User: The target is a bacterial nucleoside deaminase: MSDKQFMENAIALSFQAMRENRGGPYGAVVVKDGQIIGRGMNEVTSLNDPTAHAEMTAIREACQALGSWQLNGCELYTSCEPCPMCLAAAYWSQLERIYYGNSREAAARFGFSSQNIYDEVAKSQEDRRLPMVPLMQPEALEAFEEWANKADRKGY

The starting minibinder has 65 residues: GVKDEGTALFSIAYDLYKRDLATNDETSEMARLFYHVMKGGPEEAAEALAELRRLVDRVQRRAAQ

Where does it sit?

Advisor: Its first two helices cover the target helix spanning E8 to E20, reaching target strand residues I36, R39 and M41, and nearby E61. All structures and effects here come from computational prediction, without experimental confirmation. Each trial is compared with the parent sequence, the best design so far.

User: What does K3Y do?

Advisor: It is predicted to be strongly deleterious. In helix 1, K3 grazes target R19, whereas tyrosine makes a backbone hydrogen bond to it. Binder Y17 stops packing against target E61, but these changes hardly explain the penalty.

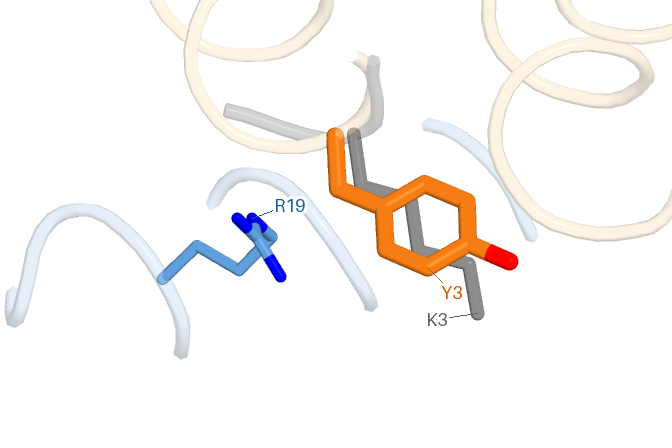
K3Y beside target R19, with the old side chain gray, the new orange and target residues blue. The close-ups each come from a single predicted structure, whose polar contacts are dashed; the text counts only contacts that most of the models share.

User: And S28P, in helix 2?

Advisor: The prediction is strongly deleterious. Proline still touches target M1 but loses serine's hydrogen bond to target R39, and binder N24 loses its bonds to target I36 and R39. Proline, which cannot donate hydrogen bonds, probably unsettles this network.

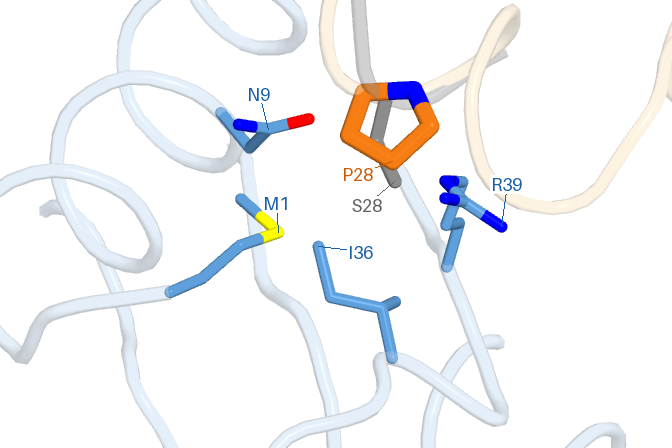
S28P near target M1, I36 and R39.

User: What about F10V, Y14M and F34A?

Advisor: Together they are predicted to be strongly deleterious, with no reliable placement of the binder. The original rings cover target A12, L13, F15, Q16 and M41, so lost packing is a plausible cause.

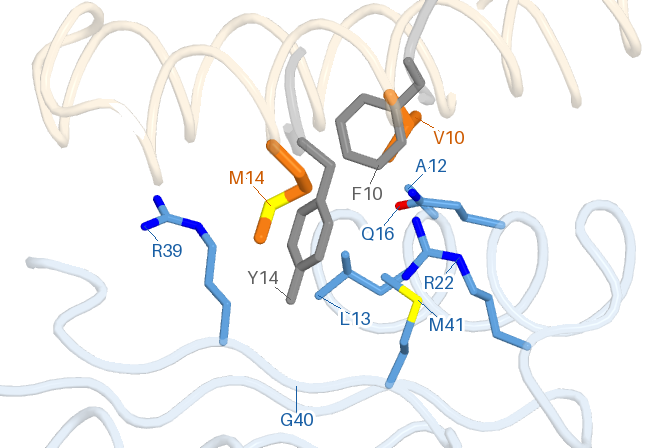
Y14M and F10V near target L13, Q16 and M41.

User: T7N, S11D and Y14L?

Advisor: This helix 1 set is predicted to be deleterious. N7 adds a hydrogen bond to target E20. D11 pairs with target R22 but puts negative charge beside target E20, serine's former partner. L14 trades target M41 for Q16, and binder K18 loses its salt bridge to target E61. Repulsion and lost contacts may both contribute.

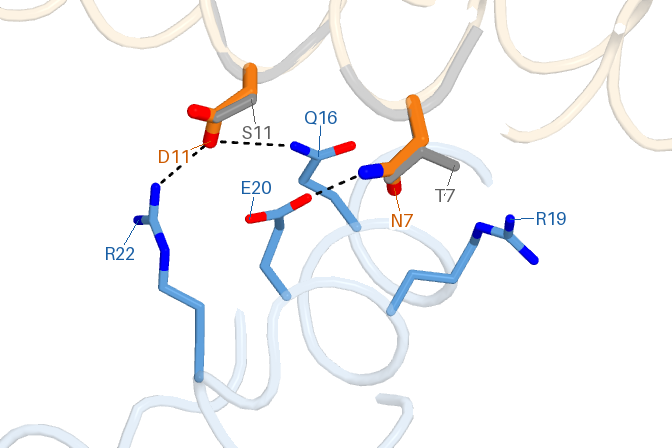
T7N and S11D among target Q16, R19, E20 and R22.

User: How does A31L fare?

Advisor: It is predicted to be neutral. Alanine in helix 2 touches target N9, and leucine also reaches A12 and L13. Binder T7 and F10 lose packing against target R19 and L13 respectively, perhaps cancelling the gain. The parent sequence stays.

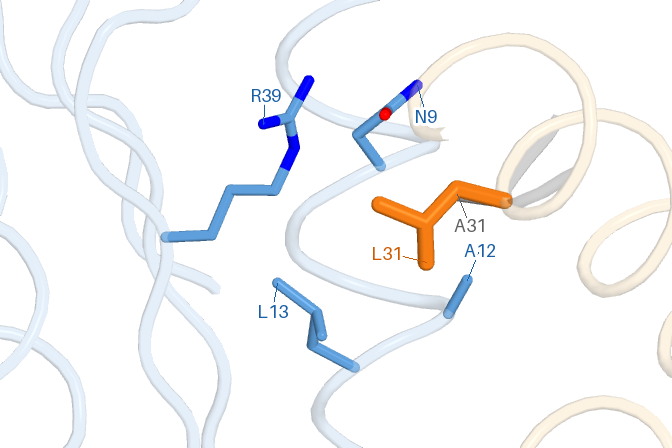
A31L near target N9, A12 and L13.

User: D4N, F10E and K39E?

Advisor: They are predicted to be strongly deleterious, leaving the binder's position uncertain. Previously, D4 pairs with target R19, F10 covers target L13 and Q16, and K39 rests on target F15. Carboxylates may suit those partly nonpolar surfaces poorly.

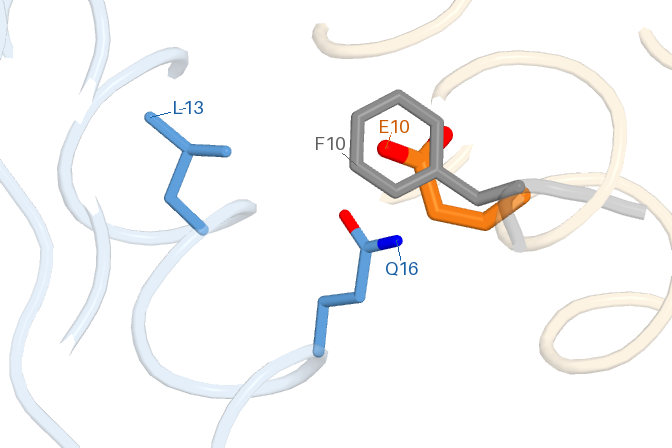
F10E beside target L13 and Q16.

User: What happens with L21H?

Advisor: This replacement is predicted to be beneficial and enters the parent sequence. Neither residue at this loop position contacts the target consistently, and binder Y17 loses packing against target E61, so the contacts do not explain the gain.

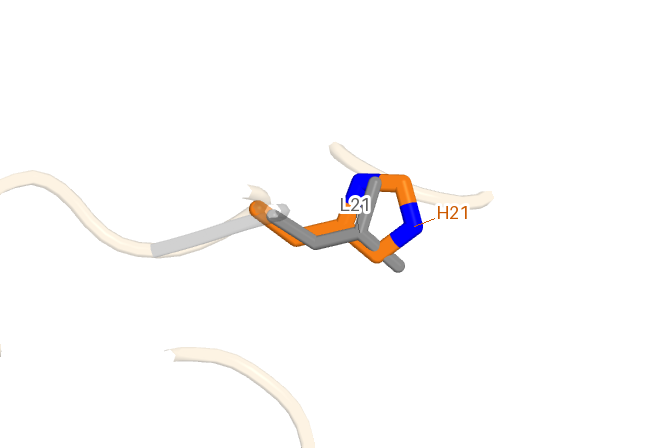
L21H, with no target residue close enough to draw.

User: And A31Y?

Advisor: It is predicted to be strongly deleterious. Tyrosine reaches beyond target N9 to L13 and R39, while binder F10 and Y14 lose target L13 and binder N24 loses its backbone bond to target R39. Since leucine is tolerated, the larger ring probably crowds its neighbours.

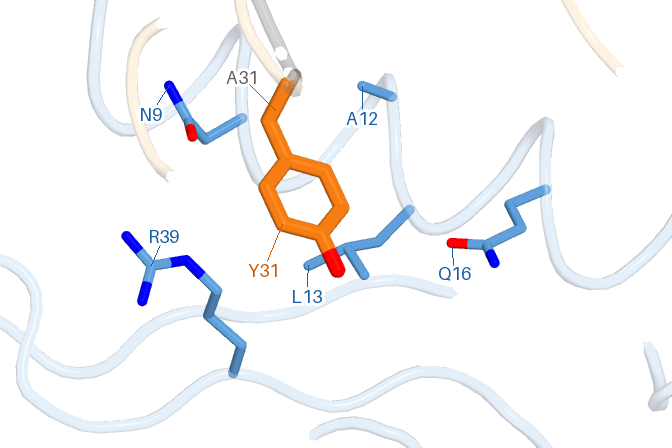
A31Y near target N9, L13 and R39.

User: S28E, R32E and Y35L?

Advisor: The predicted effect of these helix 2 replacements is strongly deleterious. E28 touches target I36 but lacks serine's bond to target R39. Where arginine makes little contact, E32 bonds to target Q5 but approaches E8, a possible repulsion. L35 keeps target E8 and I11 and adds F15. No single cause is isolated.

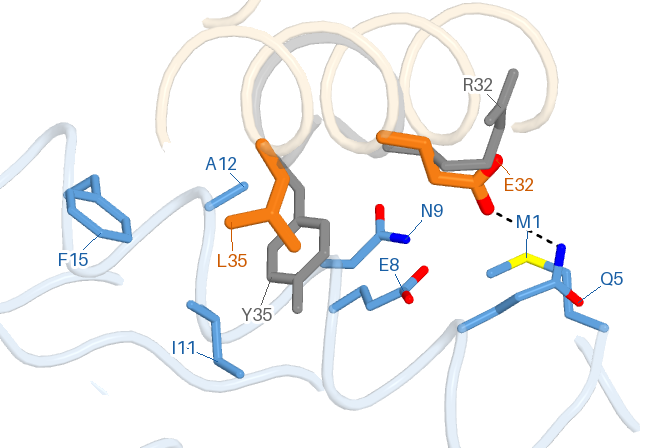
Y35L and R32E near target Q5, E8, I11 and F15.

User: K3R, T7I and Y14L?

Advisor: They are predicted to be strongly deleterious. Target R19 gains a like-charged neighbour in R3 and loses its hydrogen bond from binder T7, salt bridge with D4 and packing with M38. L14 again gives up target M41. Either disturbance could matter.

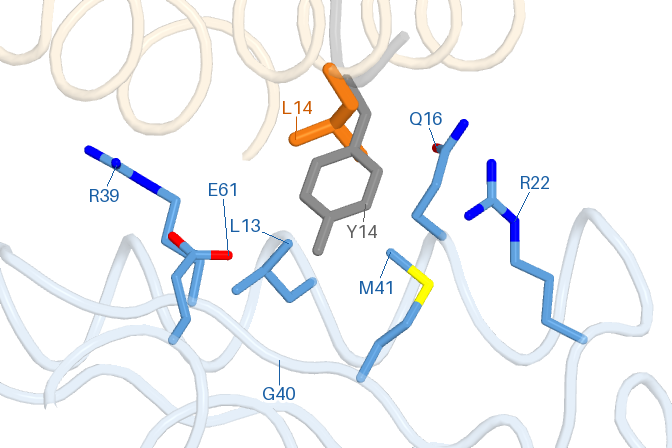
Y14L near target L13, Q16 and M41.

User: What about D4A, T27S and Y35F?

Advisor: The combination is predicted to be neutral and is not kept. A4 loses the salt bridge to target R19, S27 only brushes target R39 where threonine packs, and F35 retains target E8 and I11. That salt bridge and the tyrosine hydroxyl appear dispensable.

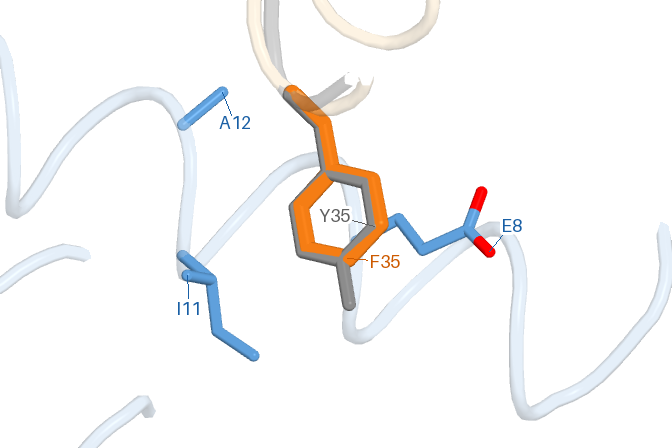
Y35F beside target E8, I11 and A12.

User: D4W, F10V and H36Y?

Advisor: These are predicted to be strongly deleterious. W4 loses the bridge to target R19, V10 keeps target Q16 but loses L13, and Y36 turns a glancing contact with target E8 into a hydrogen bond. With the bridge seemingly dispensable, shrinking F10 is a likely contributor.

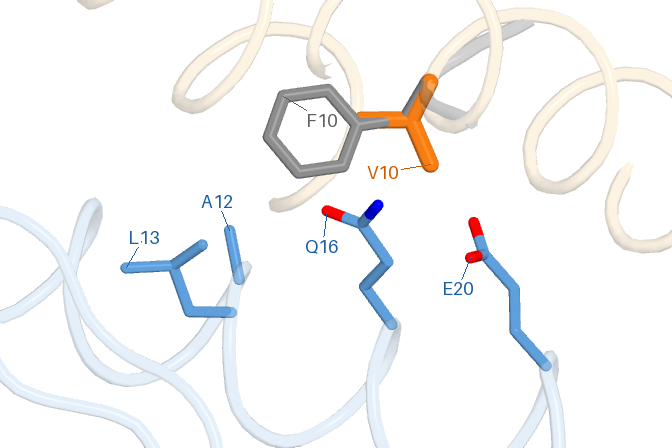
F10V near target L13 and Q16.

User: R19N, S28D and F34L?

Advisor: Together they are predicted to be beneficial, and all join the parent sequence. Binder position 19 has no stable contact before or after. D28 replaces serine's hydrogen bond to target R39 with a salt bridge, while L34 keeps target A12 but releases F15 and Q16. Binder T7 now bonds to target E20 instead of R19. The new charge pair may help, though no trial isolates it.

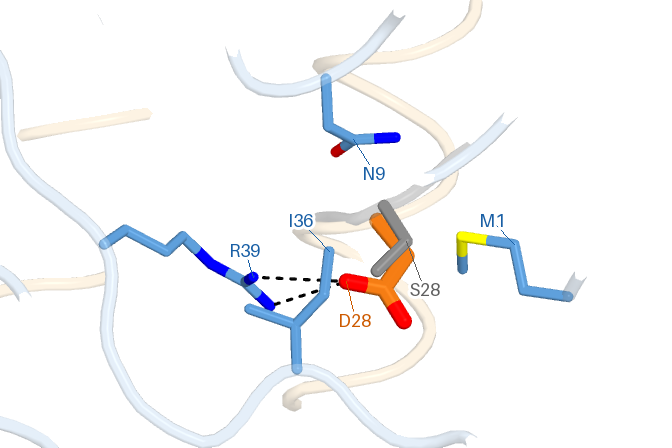
S28D near target M1 and R39.

User: What does Y14W do?

Advisor: It is predicted to be beneficial and is carried forward. Tryptophan keeps tyrosine's contacts with target L13 and M41 and adds R39. Its broader ring probably spans the target's helix and strand more fully.

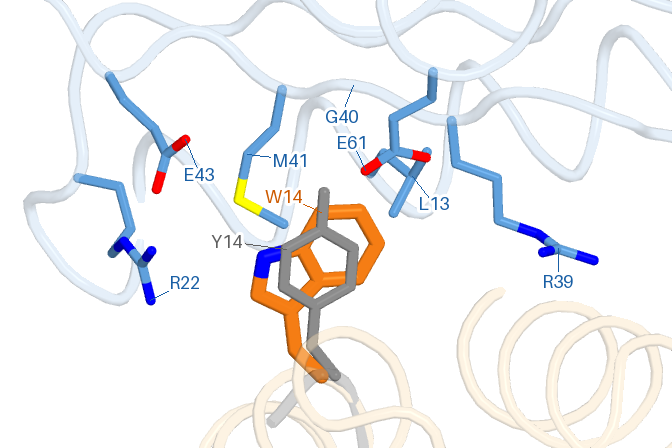
Y14W among target L13, R39 and M41.

User: And F10K?

Advisor: This replacement alone is predicted to be strongly deleterious, and no dependable binding arrangement emerges. Phenylalanine lies against target L13 and Q16, where a flexible, charged lysine is probably a poor substitute.

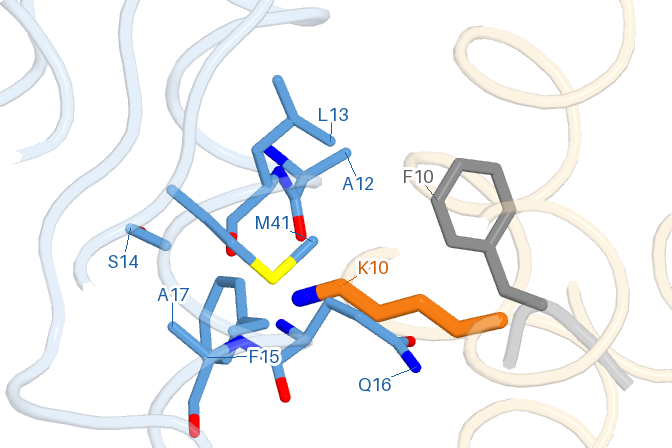
F10K laid onto the parent sequence's pose, near target L13 and Q16.

User: A8P, S11A and Y17W?

Advisor: The set is predicted to be strongly deleterious, with the new contacts uncertain. In the parent sequence, A8 skims target E20, S11 bonds to target Q16, and Y17 lies against target R39 and bonds to E61. Proline may distort helix 1, and both hydroxyls disappear.

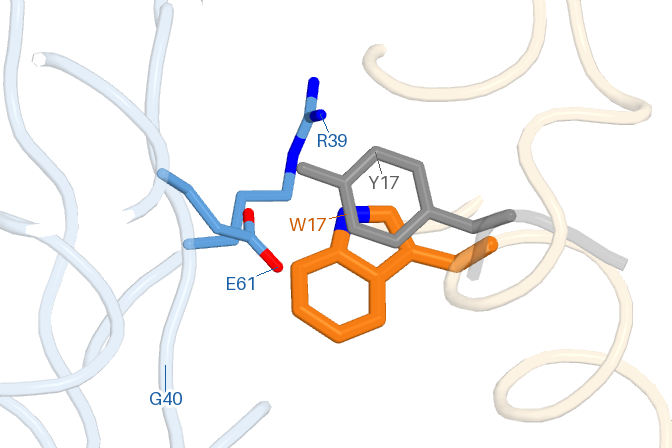
Y17W laid onto the parent sequence's pose, near target R39, G40 and E61.

User: K3V, T27N and D28Y?

Advisor: The prediction is strongly deleterious, without a trustworthy pose. Beforehand, K3 touches target R19, while T27 and D28 engage target R39. Swapping aspartate's charge for a bulky ring may be responsible.

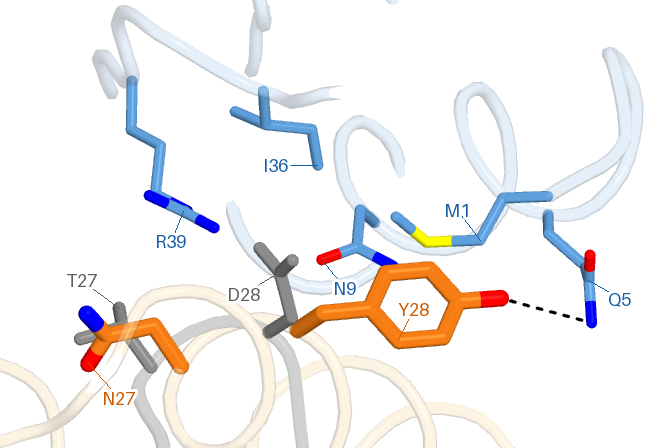
D28Y and T27N near target M1, I36 and R39.

User: Which design is best overall?

Advisor: The one carrying R19N, L21H, S28D, F34L and Y14W, whose combined effect over the start is predicted to be strongly beneficial: GVKDEGTALFSIAWDLYKNDHATNDETDEMARLLYHVMKGGPEEAAEALAELRRLVDRVQRRAAQ

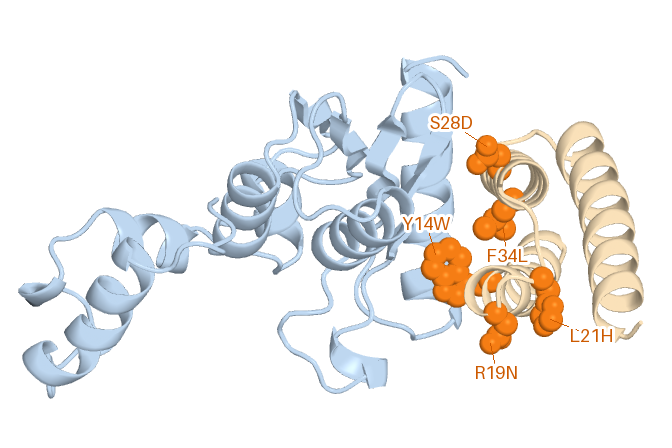
The final complex, with the target pale blue, the binder pale orange and changed side chains as orange spheres.

User: What does this target want from a binder?

Advisor: In helix 1, the predictions favor aromatic packing: phenylalanine at 10 against target L13 and Q16, and tryptophan at 14 across target L13, R39 and M41. Around these, the best design keeps small hydrogen-bonding residues at 7 and 11, with Y17 and K18 engaging target E61.

In helix 2, they favor short polar side chains around target R39, with asparagine at 24 and aspartate at 28. Binder L34, Y35 and M38 cover target I11, A12 and F15, and position 34 need not be aromatic.

They disfavor lysine at 10, proline at 28 and tyrosine at 3 or 31. Less certainly, since the evidence comes from combined replacements, they also disfavor smaller residues at 10 and 14 and like charges beside target E8, R19 or E20.